The starting design is a 118-residue nanobody that sits against a Corynebacterium 4Fe-4S Wbl-type domain-containing protein, using its framework as well as its CDR loops. Every structure here is predicted, and every verdict on binding is computed from those structures rather than measured.

Target: MTWAARARCGGDPRPWDLDTYRTRGDAETACRLVCRGCPVIADCATDAADAGDAYVIRAGVCLWPGTAAGRQRPEDTRRLHSIAHQHRQDT

Starting design: EVQLVESGGGLVQAGGSLRLSCAASGSPFPDKPSRWYRQAPGKQRELVASIKKRGTTIYVDSVKGRFTISRDNAENTLYLQMNSLKPEDTAVYYCWDKNFFFFGSSYWGQGTQVTVSS

The predicted pose of the binder on its target:
């Protein structure tokens, strides 16, 4: 919660909702861009992995759910943890 | 103070039907609730269905043909019609609104319990 007050996405949430984009290509472009400069990427990535978020953008990752079940994919969970390690000094 | 309130859950026999409802309280966001997620005991929360602003719907494979997501006219009420229920649909069901998904694992509401007996 405390880290969330400093996140870039605290205003208009639409860019982080994957339904905003008409194509996967547009969504993937957004995922590379919308979290640039966010001071709390490590906290965000950790929280997203712990929560099992799906169908949203977190920490620069497009969290597309698996097709059979709507869960966060294991490769995305691993990527979120890697991002958190890479950005440990963001706080 | 804004919160999402889910309702309509209960105990039903396999093959039965339920209709879930979700509304945002304390907020004037007329097109905001747009998704249902669910979490079964011991499992990770999963997407069930999403409805885009233009009305296009997305369903996970396990519920396609059985569940229908919808919104009422210009109202802030989101529905999930669940037919042909199976024991594996047993879970707490949560609605989702992009304006309340401020990035903390604790945002989710209490949800509504759906229990499907065989």

Numbering runs sequentially along each chain, not by an antibody scheme. The binder's Arg35 forms salt bridges with target Asp17 and Asp19, while its framework lies along target Tyr55 and the loop from Thr67 to Arg71. CDR3 spreads aromatic side chains over target residues including Cys9, Trp16 and Val56. Each variant is compared with the reference, the best design so far.

## Variant 1: p.Lys98Leu and p.Phe103Asn

Both swaps fall in CDR3, where Lys98 rests against target Pro13, Arg14 and Asp17, and Phe103 against target Trp3, Cys9 and Arg58. Together, they are predicted to make the binder stickier toward the target, and both carry forward.

Leu98 keeps the lysine's partners, while Asn103 touches target Gly10 and hydrogen-bonds to the Gly11 backbone. The binder's Phe102 also gains target Cys9 and Pro13. The loop may be better seated, though neither swap can take the credit alone.

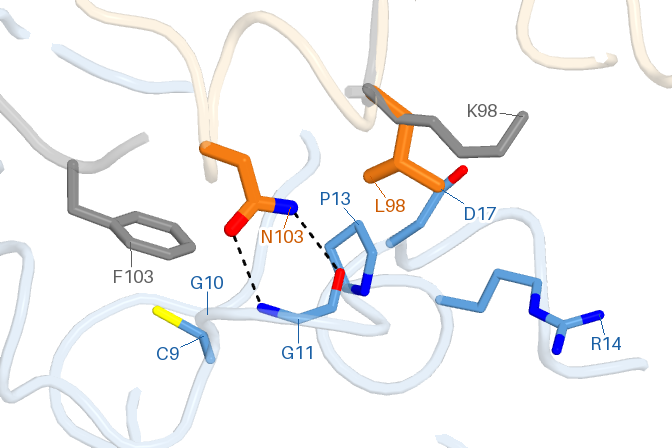
The p.Lys98Leu and p.Phe103Asn swaps, with old side chains in gray overlaid on the new pose, new ones in orange, and target residues including Gly10, Gly11 and Pro13 in blue. These views use one predicted model apiece and draw its polar contacts as dashes; the description keeps to bonds found in a majority of the models.

## Variant 2: p.Ile58Arg

Ile58 in CDR2 leans on target Tyr55. When p.Ile58Arg is applied, predicted binding weakens sharply. The variant has no reliable placement on the target, perhaps because a long, charged side chain is a poor substitute for compact hydrophobic contact with that ring.

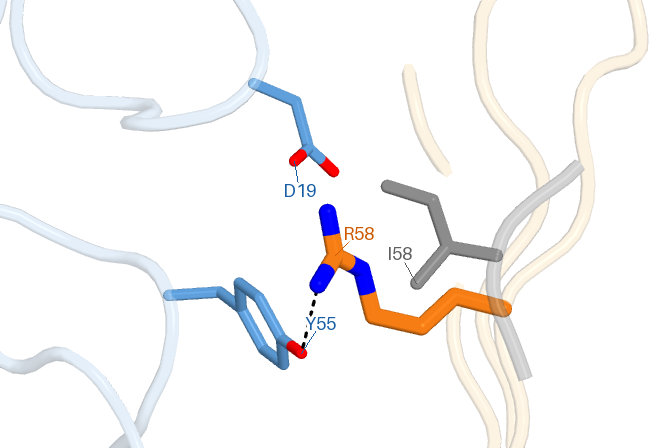
The p.Ile58Arg swap beside target Asp19 and Tyr55.

## Variant 3: p.Phe101Tyr

Phe101 in CDR3 touches target Asp53 and Val56. What p.Phe101Tyr does to predicted binding is essentially nothing, so the reference stands.

Tyr101 keeps those partners and hydrogen-bonds to target Asp53 and Arg58. Elsewhere, the binder's Tyr107 and Trp108 gain contacts, but its Leu47 and Ile58 lose target Tyr55, and its Ser50 loses a hydrogen bond to target Asp19. The gains and losses may cancel.

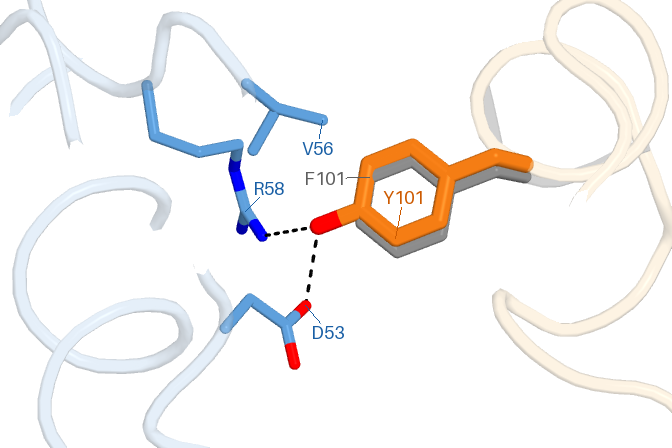
The p.Phe101Tyr swap with target Asp53, Val56 and Arg58.

## Variant 4: p.Trp96Tyr

Trp96 in CDR3 only grazes target Asp17 and Val56. With p.Trp96Tyr in place, the binder is predicted to fall far short of the reference, and no dependable pose emerges. Such light contacts do not explain the loss, though the larger ring might support the binder's own loop.

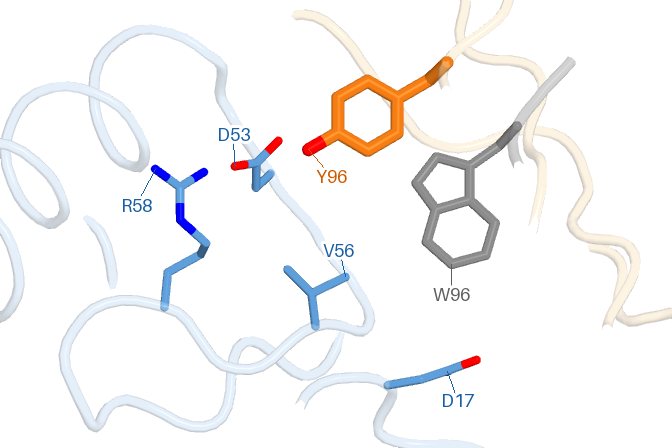
The p.Trp96Tyr swap near target Asp17, Asp53, Val56 and Arg58.

## Variant 5: p.Lys52Tyr

Lys52 in CDR2 lies against target Asp19. The computed outcome of p.Lys52Tyr is a greatly destabilized complex, with the binder's position left uncertain. Even without a salt bridge, a flexible, positive side chain probably suits this acidic spot better than a bulky neutral ring.

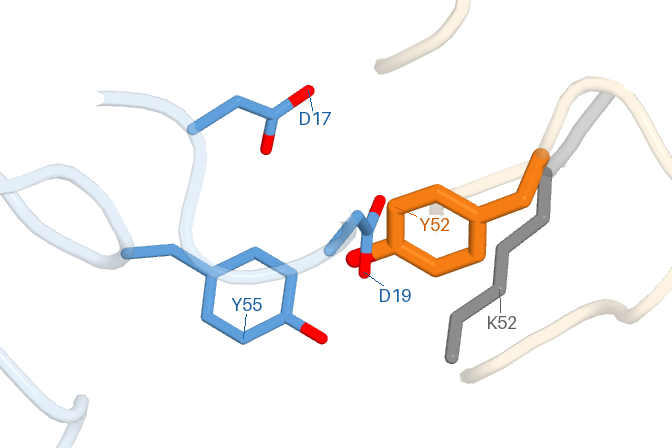
The p.Lys52Tyr variant overlaid on the reference pose, with target Asp17, Asp19 and Tyr55.

## Variant 6: p.Arg35Ile

Arg35 in CDR1 pairs with target Asp17 and Asp19, and also rests on target Tyr55 and hydrogen-bonds to its backbone. In the model, p.Arg35Ile renders the binder far less sticky. No convincing arrangement appears, plausibly because isoleucine supplies neither the charge nor the hydrogen-bond donors of arginine's side chain.

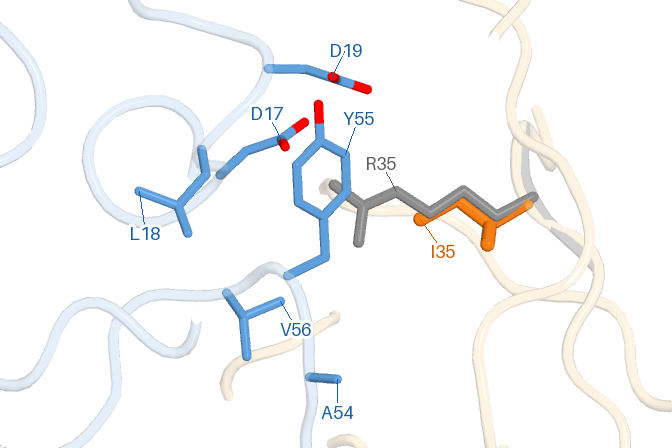
The p.Arg35Ile variant on the reference pose, with target Asp17, Asp19 and Tyr55.

## Variant 7: p.Leu98Met

The binder's Leu98 sits against target Pro13, Arg14 and Asp17. When p.Leu98Met is applied, its hold on the target is expected to weaken.

Met98 retains only target Arg14, and the binder's Asn103 loses target Gly10 and Gly11. Leucine's branched shape may steady this loop better than the more flexible methionine does.

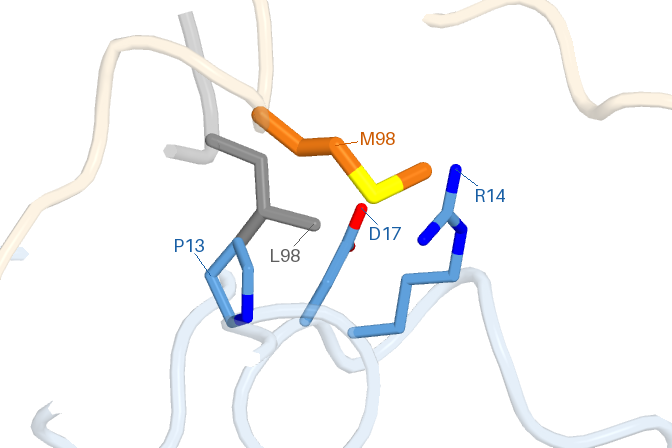
The p.Leu98Met swap beside target Pro13, Arg14 and Asp17.

## Variant 8: p.Phe101Ile

This swap removes the binder's Phe101 ring, which meets target Asp53 and Val56. What p.Phe101Ile does to predicted binding is reduce it drastically, leaving no trustworthy pose. Since tyrosine is tolerated here, the position seems to need an aromatic ring, and hydrophobicity alone may not be enough.

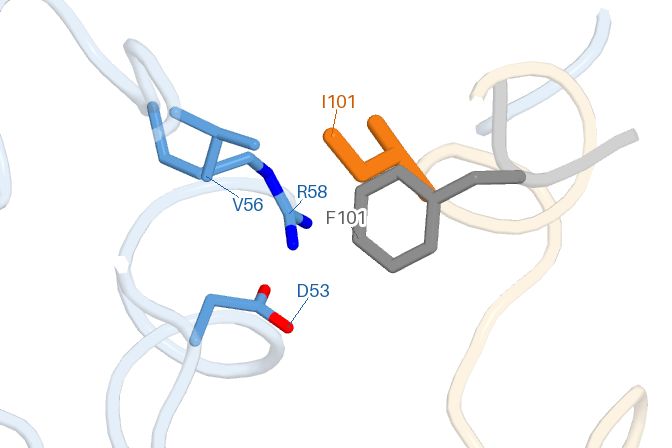
The p.Phe101Ile swap with target Asp53, Val56 and Arg58.

## Variant 9: p.Phe102Val

Phe102 in CDR3 nestles among target Cys9, Pro13, Trp16 and Val56. With p.Phe102Val in place, the modelled binder underperforms the reference.

Val102 makes no lasting contact with the target, and its neighbor Asn103 lets go of target Gly10 and Gly11. Valine is probably too short to fill this hydrophobic patch.

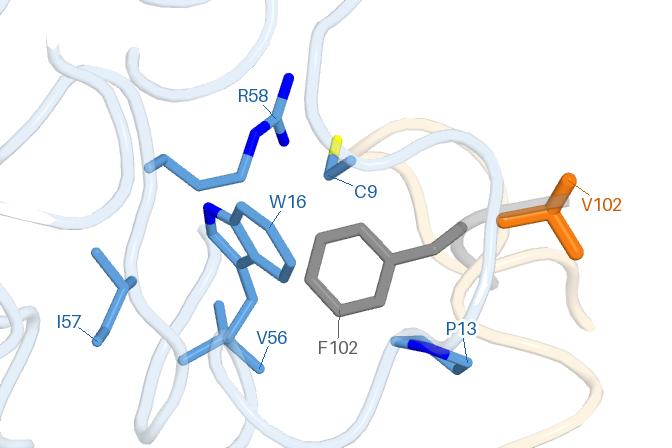
The p.Phe102Val swap near target Cys9, Pro13, Trp16 and Val56.

## Variant 10: p.Thr56Arg

Thr56 in CDR2 has no consistent partner on the target. The predicted outcome of p.Thr56Arg is a more stable complex, and this variant becomes the reference.

Arg56 has no consistent partner either, so contacts do not explain the gain. Longer-range attraction to the target's acidic residues is one possibility.

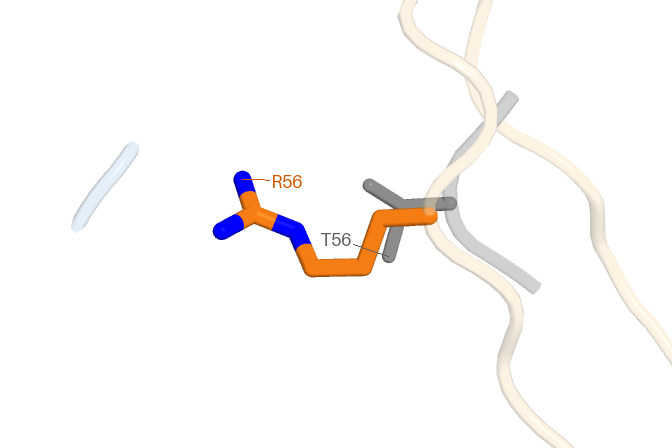
The p.Thr56Arg swap, with no target residue near enough to draw.

## Variant 11: p.Phe102Tyr

This swap adds a hydroxyl to the binder's Phe102, whose ring touches target Cys9, Pro13, Trp16 and Val56. In the prediction, p.Phe102Tyr makes the binder much less sticky, and it cannot be placed with confidence. The patch that valine seems to underfill may be too tight or too nonpolar for a hydroxyl.

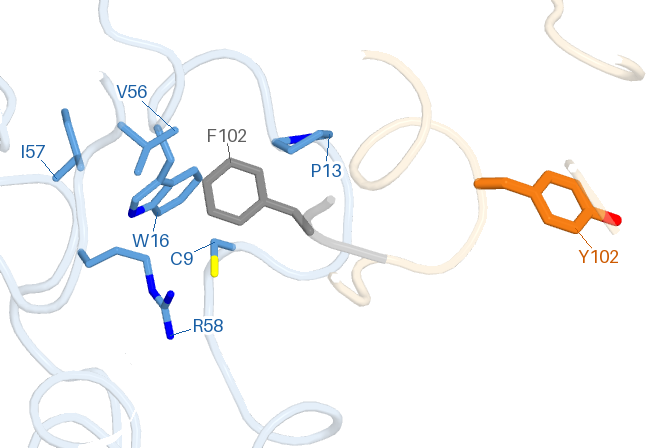
The p.Phe102Tyr variant on the reference pose, with target Cys9, Pro13, Trp16 and Val56.

## Variant 12: p.Tyr107Trp

Tyr107 in CDR3 does not steadily touch the target. When p.Tyr107Trp is applied, binding is expected to weaken greatly.

Trp107 reaches target Met1, Trp3 and Arg58 and hydrogen-bonds to Asp47, while the binder's Ser50 loses its hydrogen bond to target Asp19. The larger ring may shift how the binder sits, but these contacts do not readily account for so large a drop.

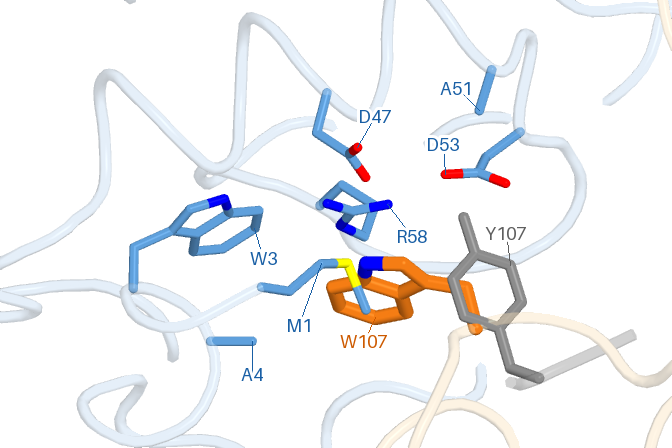
The p.Tyr107Trp swap with target Met1, Trp3, Asp47 and Arg58.

## Variant 13: p.Arg35Tyr

Tyrosine replaces the binder's Arg35, the partner of target Asp17, Asp19 and Tyr55. The predicted effect of p.Arg35Tyr on binding is a steep reduction, with no well-defined pose. Tyrosine can stack and donate a hydrogen bond, which suggests that the missing positive charge matters.

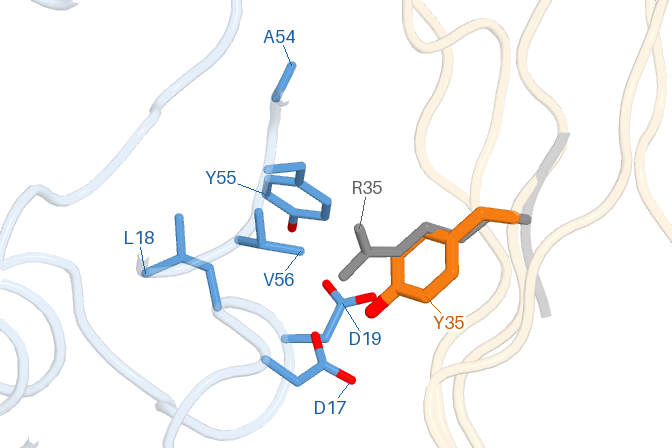
The p.Arg35Tyr variant on the reference pose, with target Asp17, Asp19 and Tyr55.

## Variant 14: p.Trp96Tyr

In the current reference, which carries Arg56, the binder's Trp96 rests against target Val56. With p.Trp96Tyr in place, the binder again falls far behind in the prediction, and its position is unresolved. The repeat supports the idea that tryptophan's size or shape matters beyond its modest contact.

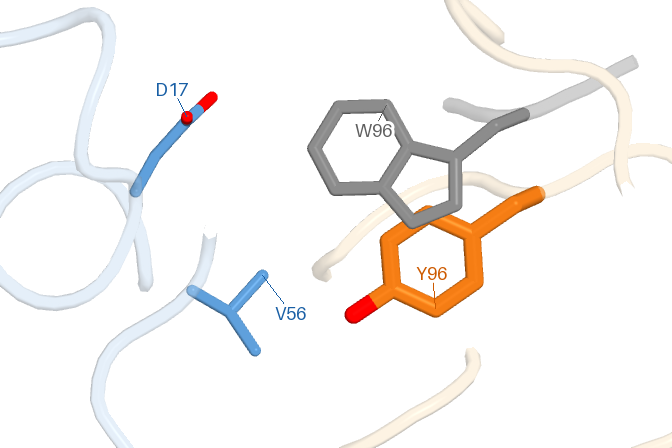
The p.Trp96Tyr swap beside target Asp17 and Val56.

## Variant 15: p.Lys52Asp

This swap reverses the charge of the binder's Lys52, which touches target Asp19. The modelled outcome of p.Lys52Asp is severe destabilization, with no credible pose. Repulsion from target Asp19 is plausible, and both replacements tried here remove a positive charge that may be useful.

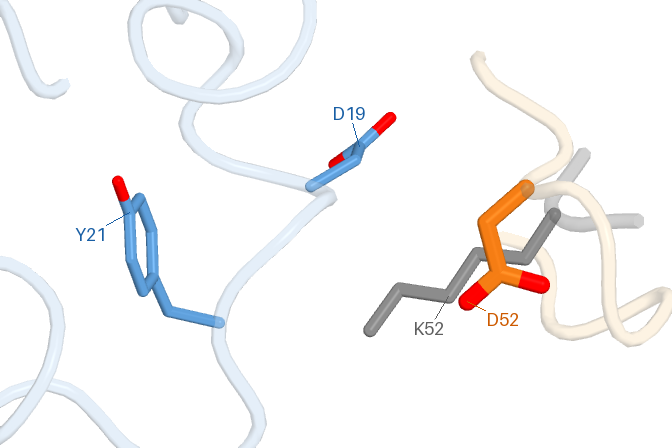
The p.Lys52Asp swap near target Asp19 and Tyr21.

## Variant 16: p.Leu98Asp

The binder's Leu98 offers a nonpolar surface to target Pro13, Arg14 and Asp17. In the model, p.Leu98Asp leaves the binder far less sticky and without a reliable placement. A short carboxylate probably gives up that packing while bringing negative charge close to target Asp17.

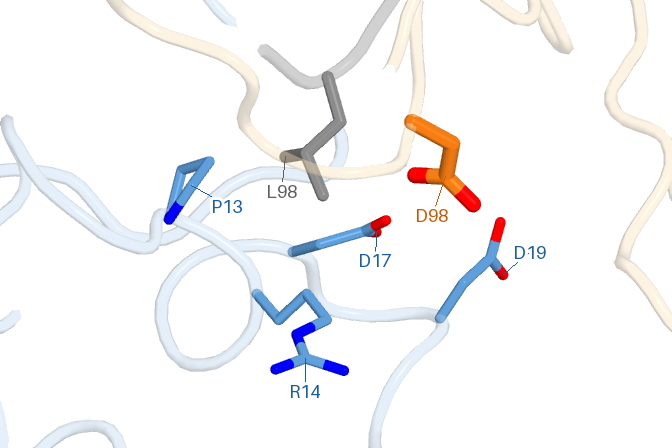
The p.Leu98Asp variant on the reference pose, with target Pro13, Arg14, Asp17 and Asp19.

## Variant 17: p.Arg35Met

The binder's Arg35 bridges target Asp17 and Asp19 while lying on Tyr55. When p.Arg35Met is applied, predicted binding weakens dramatically, and no clear pose remains. Methionine is long and flexible but neutral, like the other replacements here, which again points to arginine's charged tip.

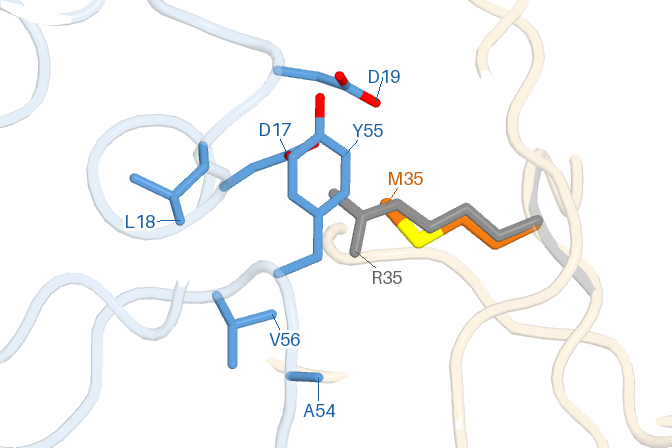
The p.Arg35Met variant on the reference pose, with target Asp17, Asp19 and Tyr55.

## Variant 18: p.Ser106Tyr

Ser106 in CDR3 makes no regular contact with the target. What p.Ser106Tyr does to predicted binding is improve it, and the swap joins the reference.

Tyr106 lies against target Trp3, Ala4, Cys9 and Arg58, much of the surface that the binder's Phe103 covers in the starting design. The ring likely helps by covering that patch while Asn103 keeps its own contacts. A close approach between the positive charges of binder Lys43 and target Arg71 also disappears.

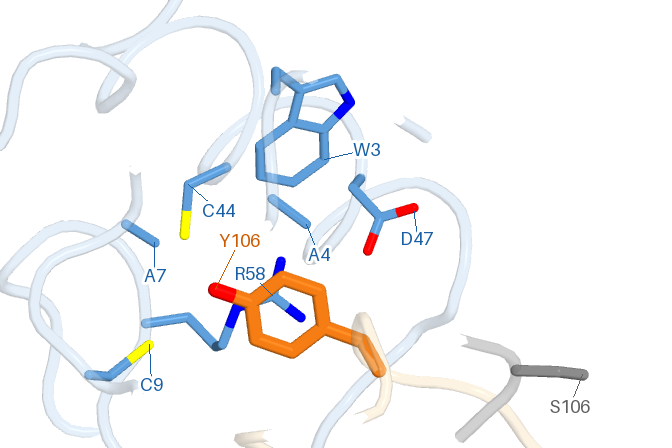
The p.Ser106Tyr swap, with the old binder overlaid on the new pose, beside target Trp3, Ala4, Cys9 and Arg58.

## Variant 19: p.Phe102Tyr

With Tyr106 present, the binder's Phe102 still sits among target Cys9, Pro13, Trp16 and Val56. Carrying p.Phe102Tyr, the binder is predicted to underperform the reference by a wide margin. Its pose is again uncertain, consistent with a patch that cannot accommodate the hydroxyl.

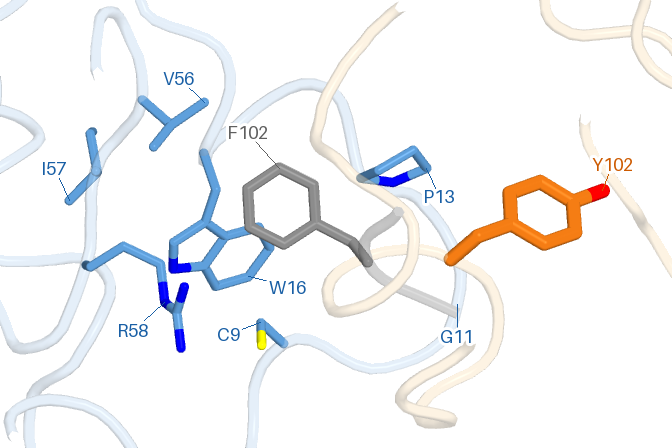
The p.Phe102Tyr swap with target Cys9, Pro13, Trp16 and Val56.

## The resulting design

The best design overall is variant 18, which combines p.Thr56Arg, p.Lys98Leu, p.Phe103Asn and p.Ser106Tyr. It is predicted to bind far better than the starting design, and its interface is modelled with confidence.

Final design: EVQLVESGGGLVQAGGSLRLSCAASGSPFPDKPSRWYRQAPGKQRELVASIKKRGRTIYVDSVKGRFTISRDNAENTLYLQMNSLKPEDTAVYYCWDLNFFFNGSYYWGQGTQVTVSS

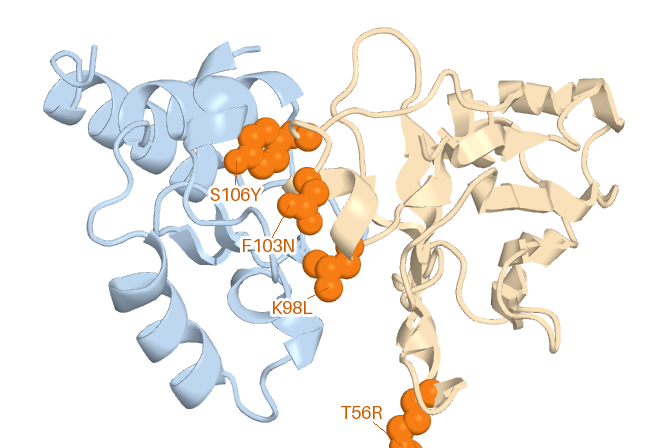
The whole final complex, with the target in pale blue, the binder in pale orange and the side chains that differ from the start as orange spheres.

## What this target wants

The predictions favor positive charge facing target Asp17 and Asp19, supplied by the binder's Arg35 and Lys52. Nearby, they prefer isoleucine to arginine at binder position 58, against target Tyr55. The binder's Arg56 is also favored, though no direct contact explains why. Framework contacts with the target's Thr67 to Arg71 loop persist, but no swap tests them.

In CDR3, the predictions favor closely fitted side chains: branched Leu98 against target Pro13, an unsubstituted Phe102 ring among target Cys9, Pro13, Trp16 and Val56, and Tyr106 over the patch around target Trp3. They also favor keeping the binder's Trp96 and an aromatic ring at 101, although Phe101 is not among the final design's contacts. The binder's Asn103 hydrogen-bonds to the target backbone, but its contribution is never tested alone.

The predictions argue against removing the positive charge at binder positions 35 and 52, placing an acid at 98, shrinking Phe102 or adding a hydroxyl to it, and enlarging Tyr107 to tryptophan. As Tyr101 and Trp107 show, new contacts alone do not guarantee better predicted binding.